User: My target is a bacterial EthD domain-containing protein, and my binder is an antibody Fv.

Target: MIKRVSFLRRKEGMDREAFLAHWTGPHAAIVRQLPGLRGLRFGRVQSWTPEEAAWDGVGEVWFDSIEAAHEAFATEPYLAMLIADRKLFIGEAQSCFVEEQTVVPPPDGR

Starting Fv: VH: EVQLVESGGGLVQPGGSLRLSCAASGFTIGEYPIHWVRQAPGKGLEWVAATIILAGYTTYADSVKGRFTISADTSKNTAYLQMNSLRAEDTAVYYCARTEPRYENSFPYWGQGTLVTVSS VL: DIQMTQSPSSLSASVGDRVTITCRASQSIYRYLAWYQQKPGKAPKLLIYSASTLQSGVPSRFSGSRSGTDFTLTISSLQPEDFATYYCQQGYSLPTFGQGTKVEIK

What site does the Fv cover?

Expert: It sits on helices and loops spanning target P26 to L37 and E71 to L88, where nonpolar I30, P35, P77 and M81 mix with acidic E71, E76 and D85. Numbering is sequential along each chain; binder residues carry VH or VL, and all others are the target's. All structures and binding effects here are computed, not measured, and may be mistaken.

User: Do VH Y32N and VL Y32D together compromise recognition of the target?

Expert: Yes, predicted recognition suffers badly. In the parent, the best design so far, VL Y32 in CDR-L1 lies against P35, E71 and T75 and hydrogen-bonds to the A72 backbone, while VH Y32 only grazes Q33. The variant has no reliable pose. An acid near E71 may be repelled, but the two edits cannot be separated.

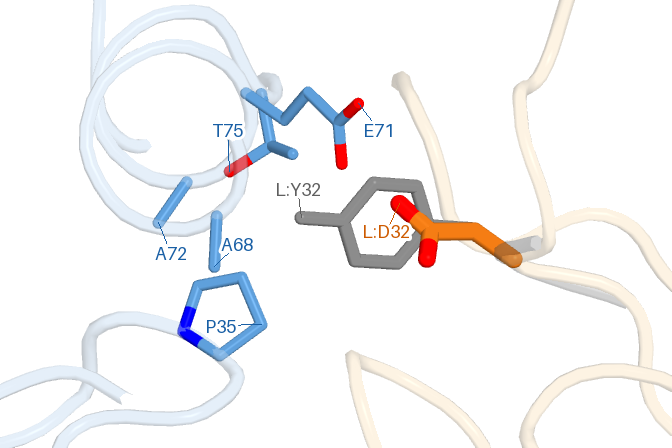
VL Y32D is overlaid on the parent's pose near target P35, E71 and T75, with the old side chain gray, the new orange and target residues blue. In every panel, a dashed line is a polar contact in that particular model; the text follows the consensus of the predictions, so the two can differ.

User: Compared with the parent, does VL S93L improve binding?

Expert: No, predicted binding is on a par. In CDR-L3, leucine rests against E76, which serine hardly reaches, but VL Y32 loses its hydrogen bond to A72. These changes may cancel, and the parent stays.

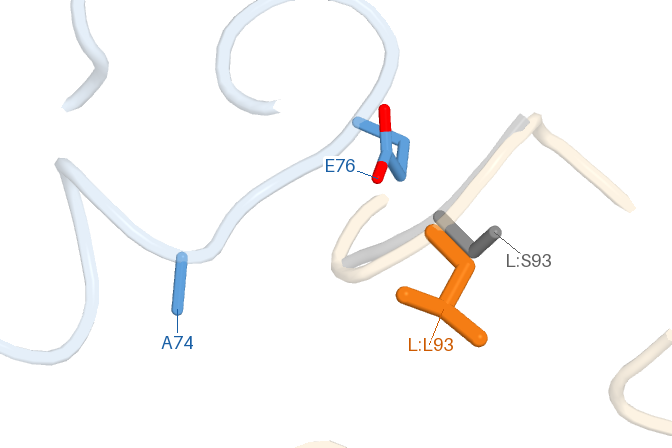
VL S93L is shown with target A74 and E76.

User: If the binder carries VH Y32R, VL R31Y and VL Y32W, does binding get stronger?

Expert: No, it is expected to weaken. VH R32 approaches the like charge of target R32. VL W32 covers P35, G36, E71 and A72 but lacks tyrosine's hydrogen bond, and VH Y57 lets go of D85. New bonds from VL Y31 to D64 and VH E104 to R38 apparently fail to compensate.

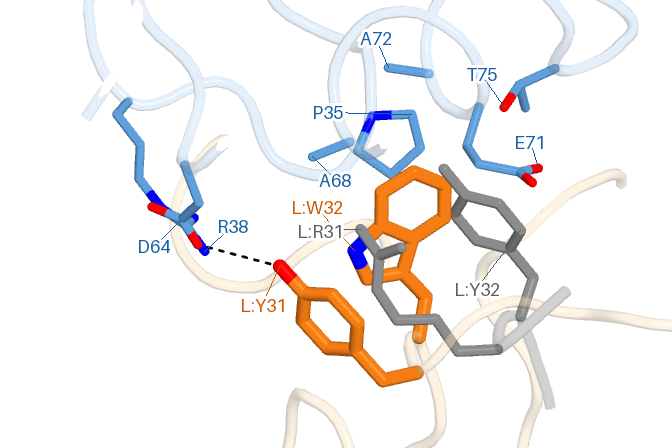
VL Y32W and VL R31Y appear with target P35, D64, E71 and A72.

User: Tell me whether the variant with VH P33R and VL Y32S gains or loses affinity.

Expert: It loses much of its predicted affinity. The parent's VH P33, in CDR-H1, leans on Q33, and serine is probably too small to replace the VL Y32 ring. With no dependable model of the complex, either edit could be responsible.

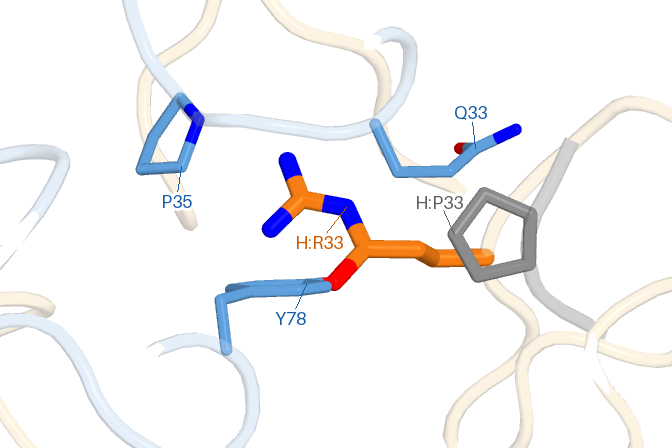
VH P33R is shown with target Q33, P35 and Y78.

User: Do VH Y32E and VH L54I compromise recognition?

Expert: Yes, severely, in the prediction. VH Y32 only brushes Q33, and VH L54 in CDR-H2 skims P26 and A29, yet the variant cannot be placed with confidence. Such light contacts do not explain the loss.

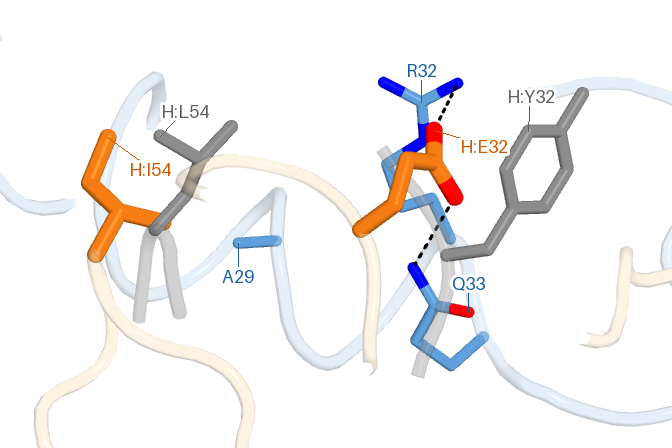
VH L54I and VH Y32E appear with target A29, R32 and Q33.

User: Against the parent, does the VH Y57R version bind better?

Expert: Yes, predicted binding improves. This CDR-H2 tyrosine touches I30, M81 and D85, hydrogen-bonding to the last. Arginine lies along M81, A84 and D85 and forms a salt bridge with D85. Its long stem and positive tip plausibly suit a nonpolar patch ending in an acid. This variant becomes the parent.

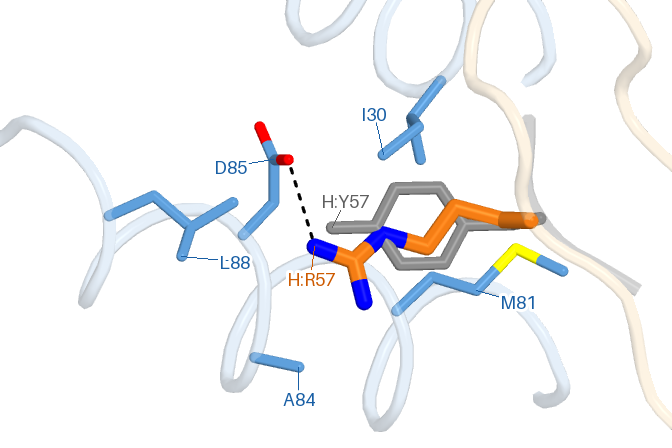
VH Y57R is shown with target I30, M81, A84 and D85.

User: With VH N105D and VL G91M, would binding get stronger?

Expert: No, it is predicted to weaken sharply. In the parent, VH N105 in CDR-H3 rests on P35, and VL G91 just reaches T75 and E76. The variant has no trustworthy pose, so unwelcome charge or crowding by methionine remain guesses.

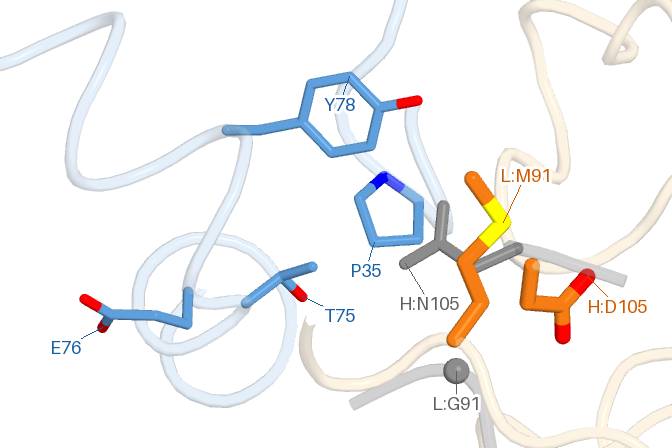
VH N105D and VL G91M appear with target P35, T75, E76 and Y78.

User: Does combining VH L54I, VH T59F and VL R31M gain or lose affinity?

Expert: Computed affinity falls steeply. VH I54 settles against A29, and VH F59 adds M81 to threonine's contact with P77. However, VL M31 gives up the salt bridge that VL R31 makes with E71 in this parent, and VH I52, VH A55 and VH R57 each lose some packing. These losses may outweigh the gains.

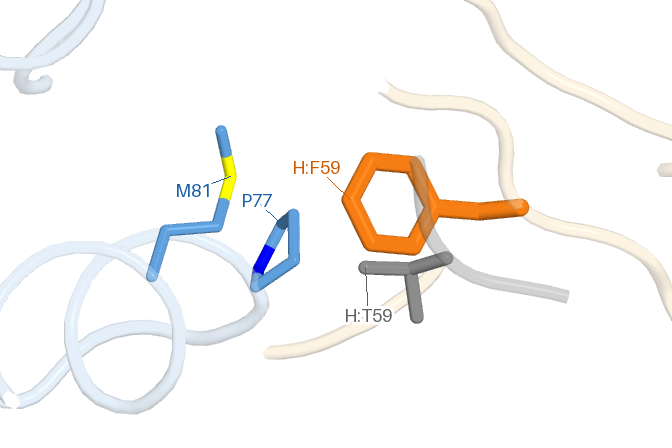
VH T59F is shown with target P77 and M81.

User: Does VL S93L compromise recognition now that the parent carries VH R57?

Expert: Yes, modelled recognition is far poorer. Here leucine only grazes A74 and E76, adding little over serine. VH N105 trades its P35 contact for a hydrogen bond to Y78, while CDR-H2 gains some packing. Leaving P35 may matter, but the contacts do not account well for so large a drop.

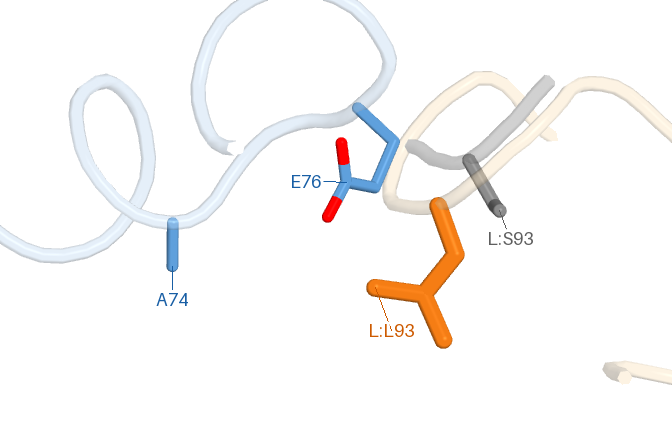
VL S93L appears beside target A74 and E76.

User: Relative to the parent, does VH N105V improve binding?

Expert: No, predicted binding declines greatly. Asparagine sits against P35, whereas the valine variant finds no convincing pose. This step isolates the position, suggesting that it needs asparagine's shape or polar amide, which a branched hydrocarbon cannot supply.

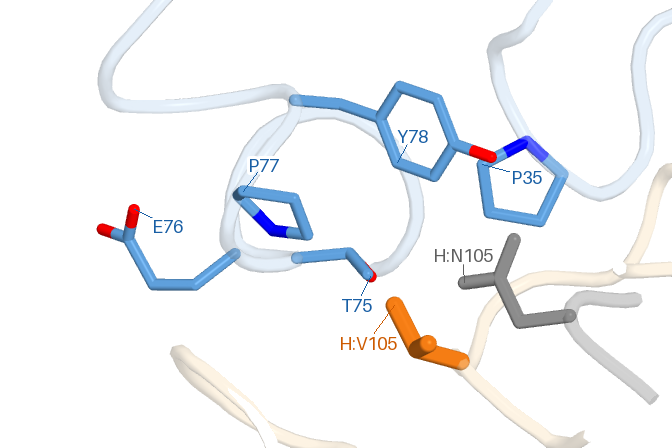
VH N105V is shown with target P35, E76 and Y78.

User: If the binder carries VH A55S, does binding strengthen?

Expert: No, it is expected to weaken instead. Both side chains touch I30 from CDR-H2. A hydroxyl may be poorly suited to that nonpolar neighbour, though the contacts, which even grow elsewhere, show no clear cause.

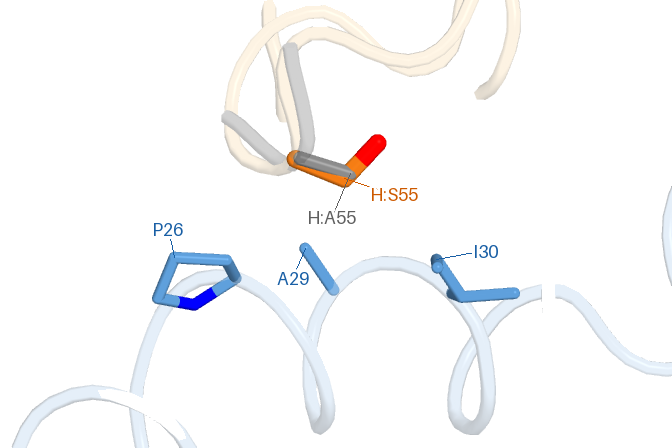
VH A55S appears with target P26, A29 and I30.

User: Tell me whether VH E31D with VH L54N gains or loses affinity.

Expert: It loses heavily in predicted affinity. VH D31 keeps the backbone hydrogen bond to Q33, and VH N54 skims P26 and A29 as leucine does, so the edited sites explain little. Elsewhere, VH N105 leaves P35 for Y78 and the E76 backbone, which may contribute.

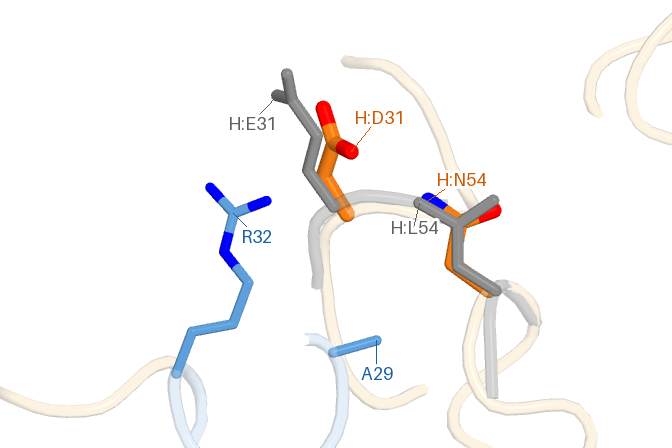
VH E31D and VH L54N are shown with target A29 and R32.

User: Do VH R57F, VH T58I and VL Y32E compromise recognition?

Expert: Yes, computed recognition is much worse. No reliable pose emerges, but phenylalanine cannot keep the D85 salt bridge, and glutamate would put an acid where the VL Y32 ring meets E71. VH T58 scarcely reaches M81 in the parent. No single edit can take the blame.

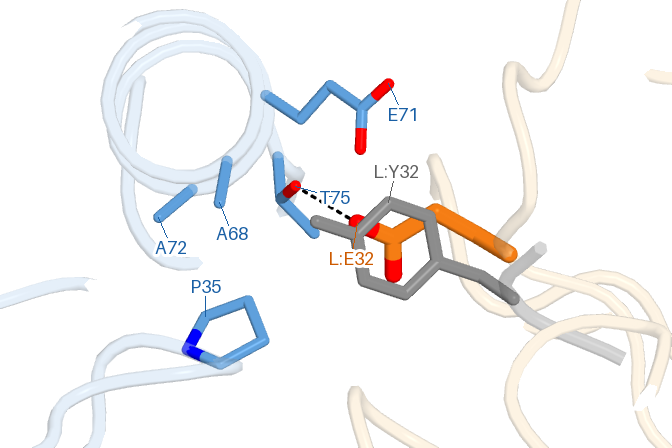
VL Y32E appears with target P35, E71 and T75.

User: Compared with the parent, does the version with VH E31D, VH E104L and VL S93L bind better?

Expert: Yes, binding is predicted to improve. In CDR-H3, VH E104 touches P35 and G36; leucine keeps only P35, but may match its nonpolar ring better. VL L93 now rests on E76, and VH D31 retains the backbone bond to Q33. VH N105 bonds to Y78 without leaving P35, although VL R31 and VL Y32 lose their hold on E71. Two of these edits also occur in losing steps, so context probably matters. All three pass into the parent.

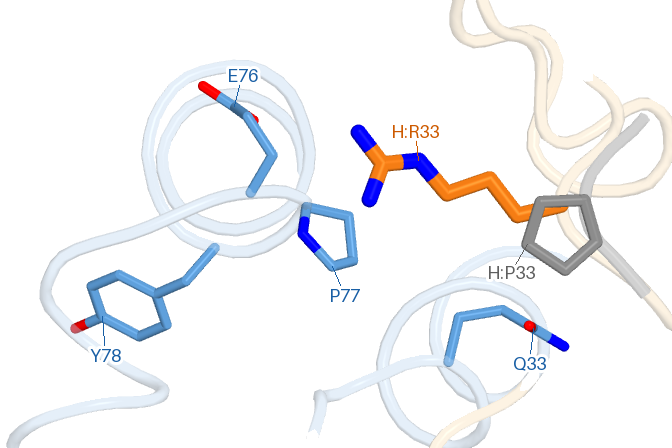
VH P33R is shown with target Q33, P77 and Y78.

User: What about the step with VH P33R, VL R31S and VL S93P?

Expert: That step comes just before the VH E104L combination, so it is compared with the parent carrying only VH Y57R, and predicted binding is far weaker. VH R33 keeps proline's Q33 contact and adds a backbone hydrogen bond, and VL P93 engages T75. But VL S31 cannot bridge to E71, VH I52 leaves Y78, and VH N105 leaves P35, which may cost more. These edits are dropped, and the VH E104L combination goes forward.

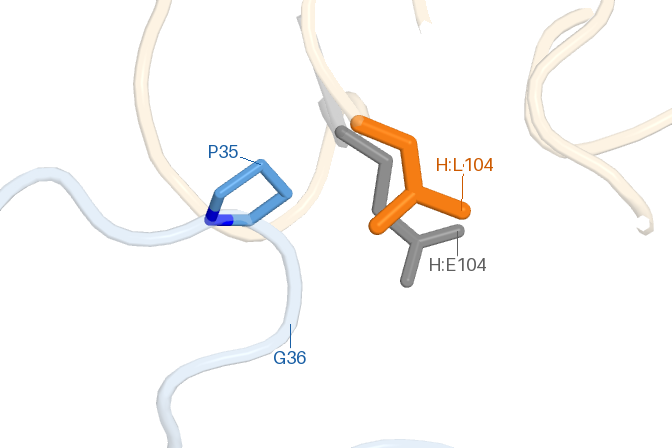
VH E104L appears with target P35 and G36.

User: Tell me whether adding VH P33L and VL Y92F to that parent gains or loses affinity.

Expert: It gains predicted affinity. Where proline leans on Q33, VH L33 makes a backbone hydrogen bond to it and reaches P77 and Y78, as VH I52 releases Y78. VL F92 keeps tyrosine's contacts with E71 and T75 and its backbone bond to E76, and adds A74. Broader nonpolar packing is a plausible cause, though neither edit is isolated. Both are kept.

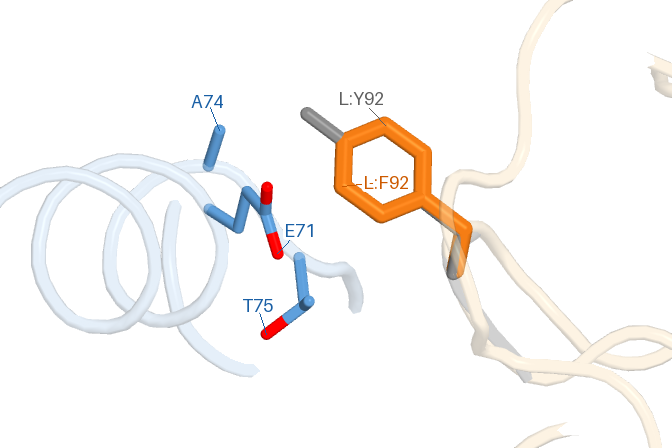
VL Y92F is shown with target E71, A74 and T75.

User: Which design is best overall?

Expert: This one, predicted to bind far better than the start. It carries VH E31D, VH P33L, VH Y57R, VH E104L, VL Y92F and VL S93L.

Final Fv: VH: EVQLVESGGGLVQPGGSLRLSCAASGFTIGDYLIHWVRQAPGKGLEWVAATIILAGRTTYADSVKGRFTISADTSKNTAYLQMNSLRAEDTAVYYCARTEPRYLNSFPYWGQGTLVTVSS VL: DIQMTQSPSSLSASVGDRVTITCRASQSIYRYLAWYQQKPGKAPKLLIYSASTLQSGVPSRFSGSRSGTDFTLTISSLQPEDFATYYCQQGFLLPTFGQGTKVEIK

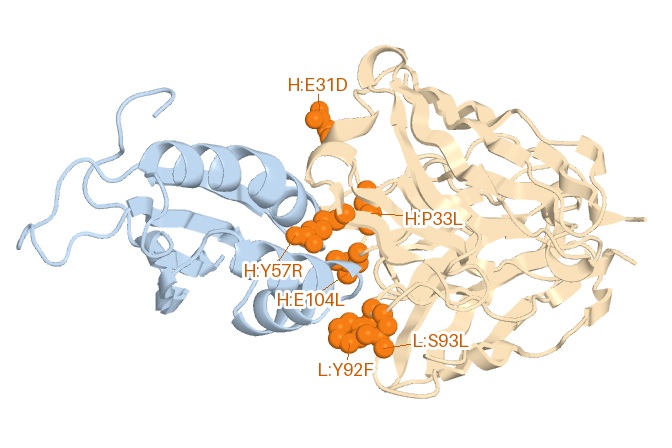
The whole final complex shows the target in pale blue and the binder in pale orange, with side chains that differ from the start as orange spheres.

User: What does this target want from a binder?

Expert: The predictions favor arginine at VH 57 facing D85, the only gain traced to one edit. They favor nonpolar side chains over much of the rest: VH I52 and VH A55 at I30, VH L33 at P77 and Y78, VH L104 at P35, and VL F92, VL L93 and VL L94 along A74 to P77, though VL L93 depends on context. Backbone hydrogen bonds tie CDR-H1 to Q33, VH P101 to G36 and VL F92 to E76.

They also favor keeping VH N105 and VL Y32 against P35. Single edits argue against valine at VH 105 and serine at VH 55. Combined edits argue, less firmly, against arginine at VH 33 and against replacing VL Y32, VL R31, VH Y32 or VH L54.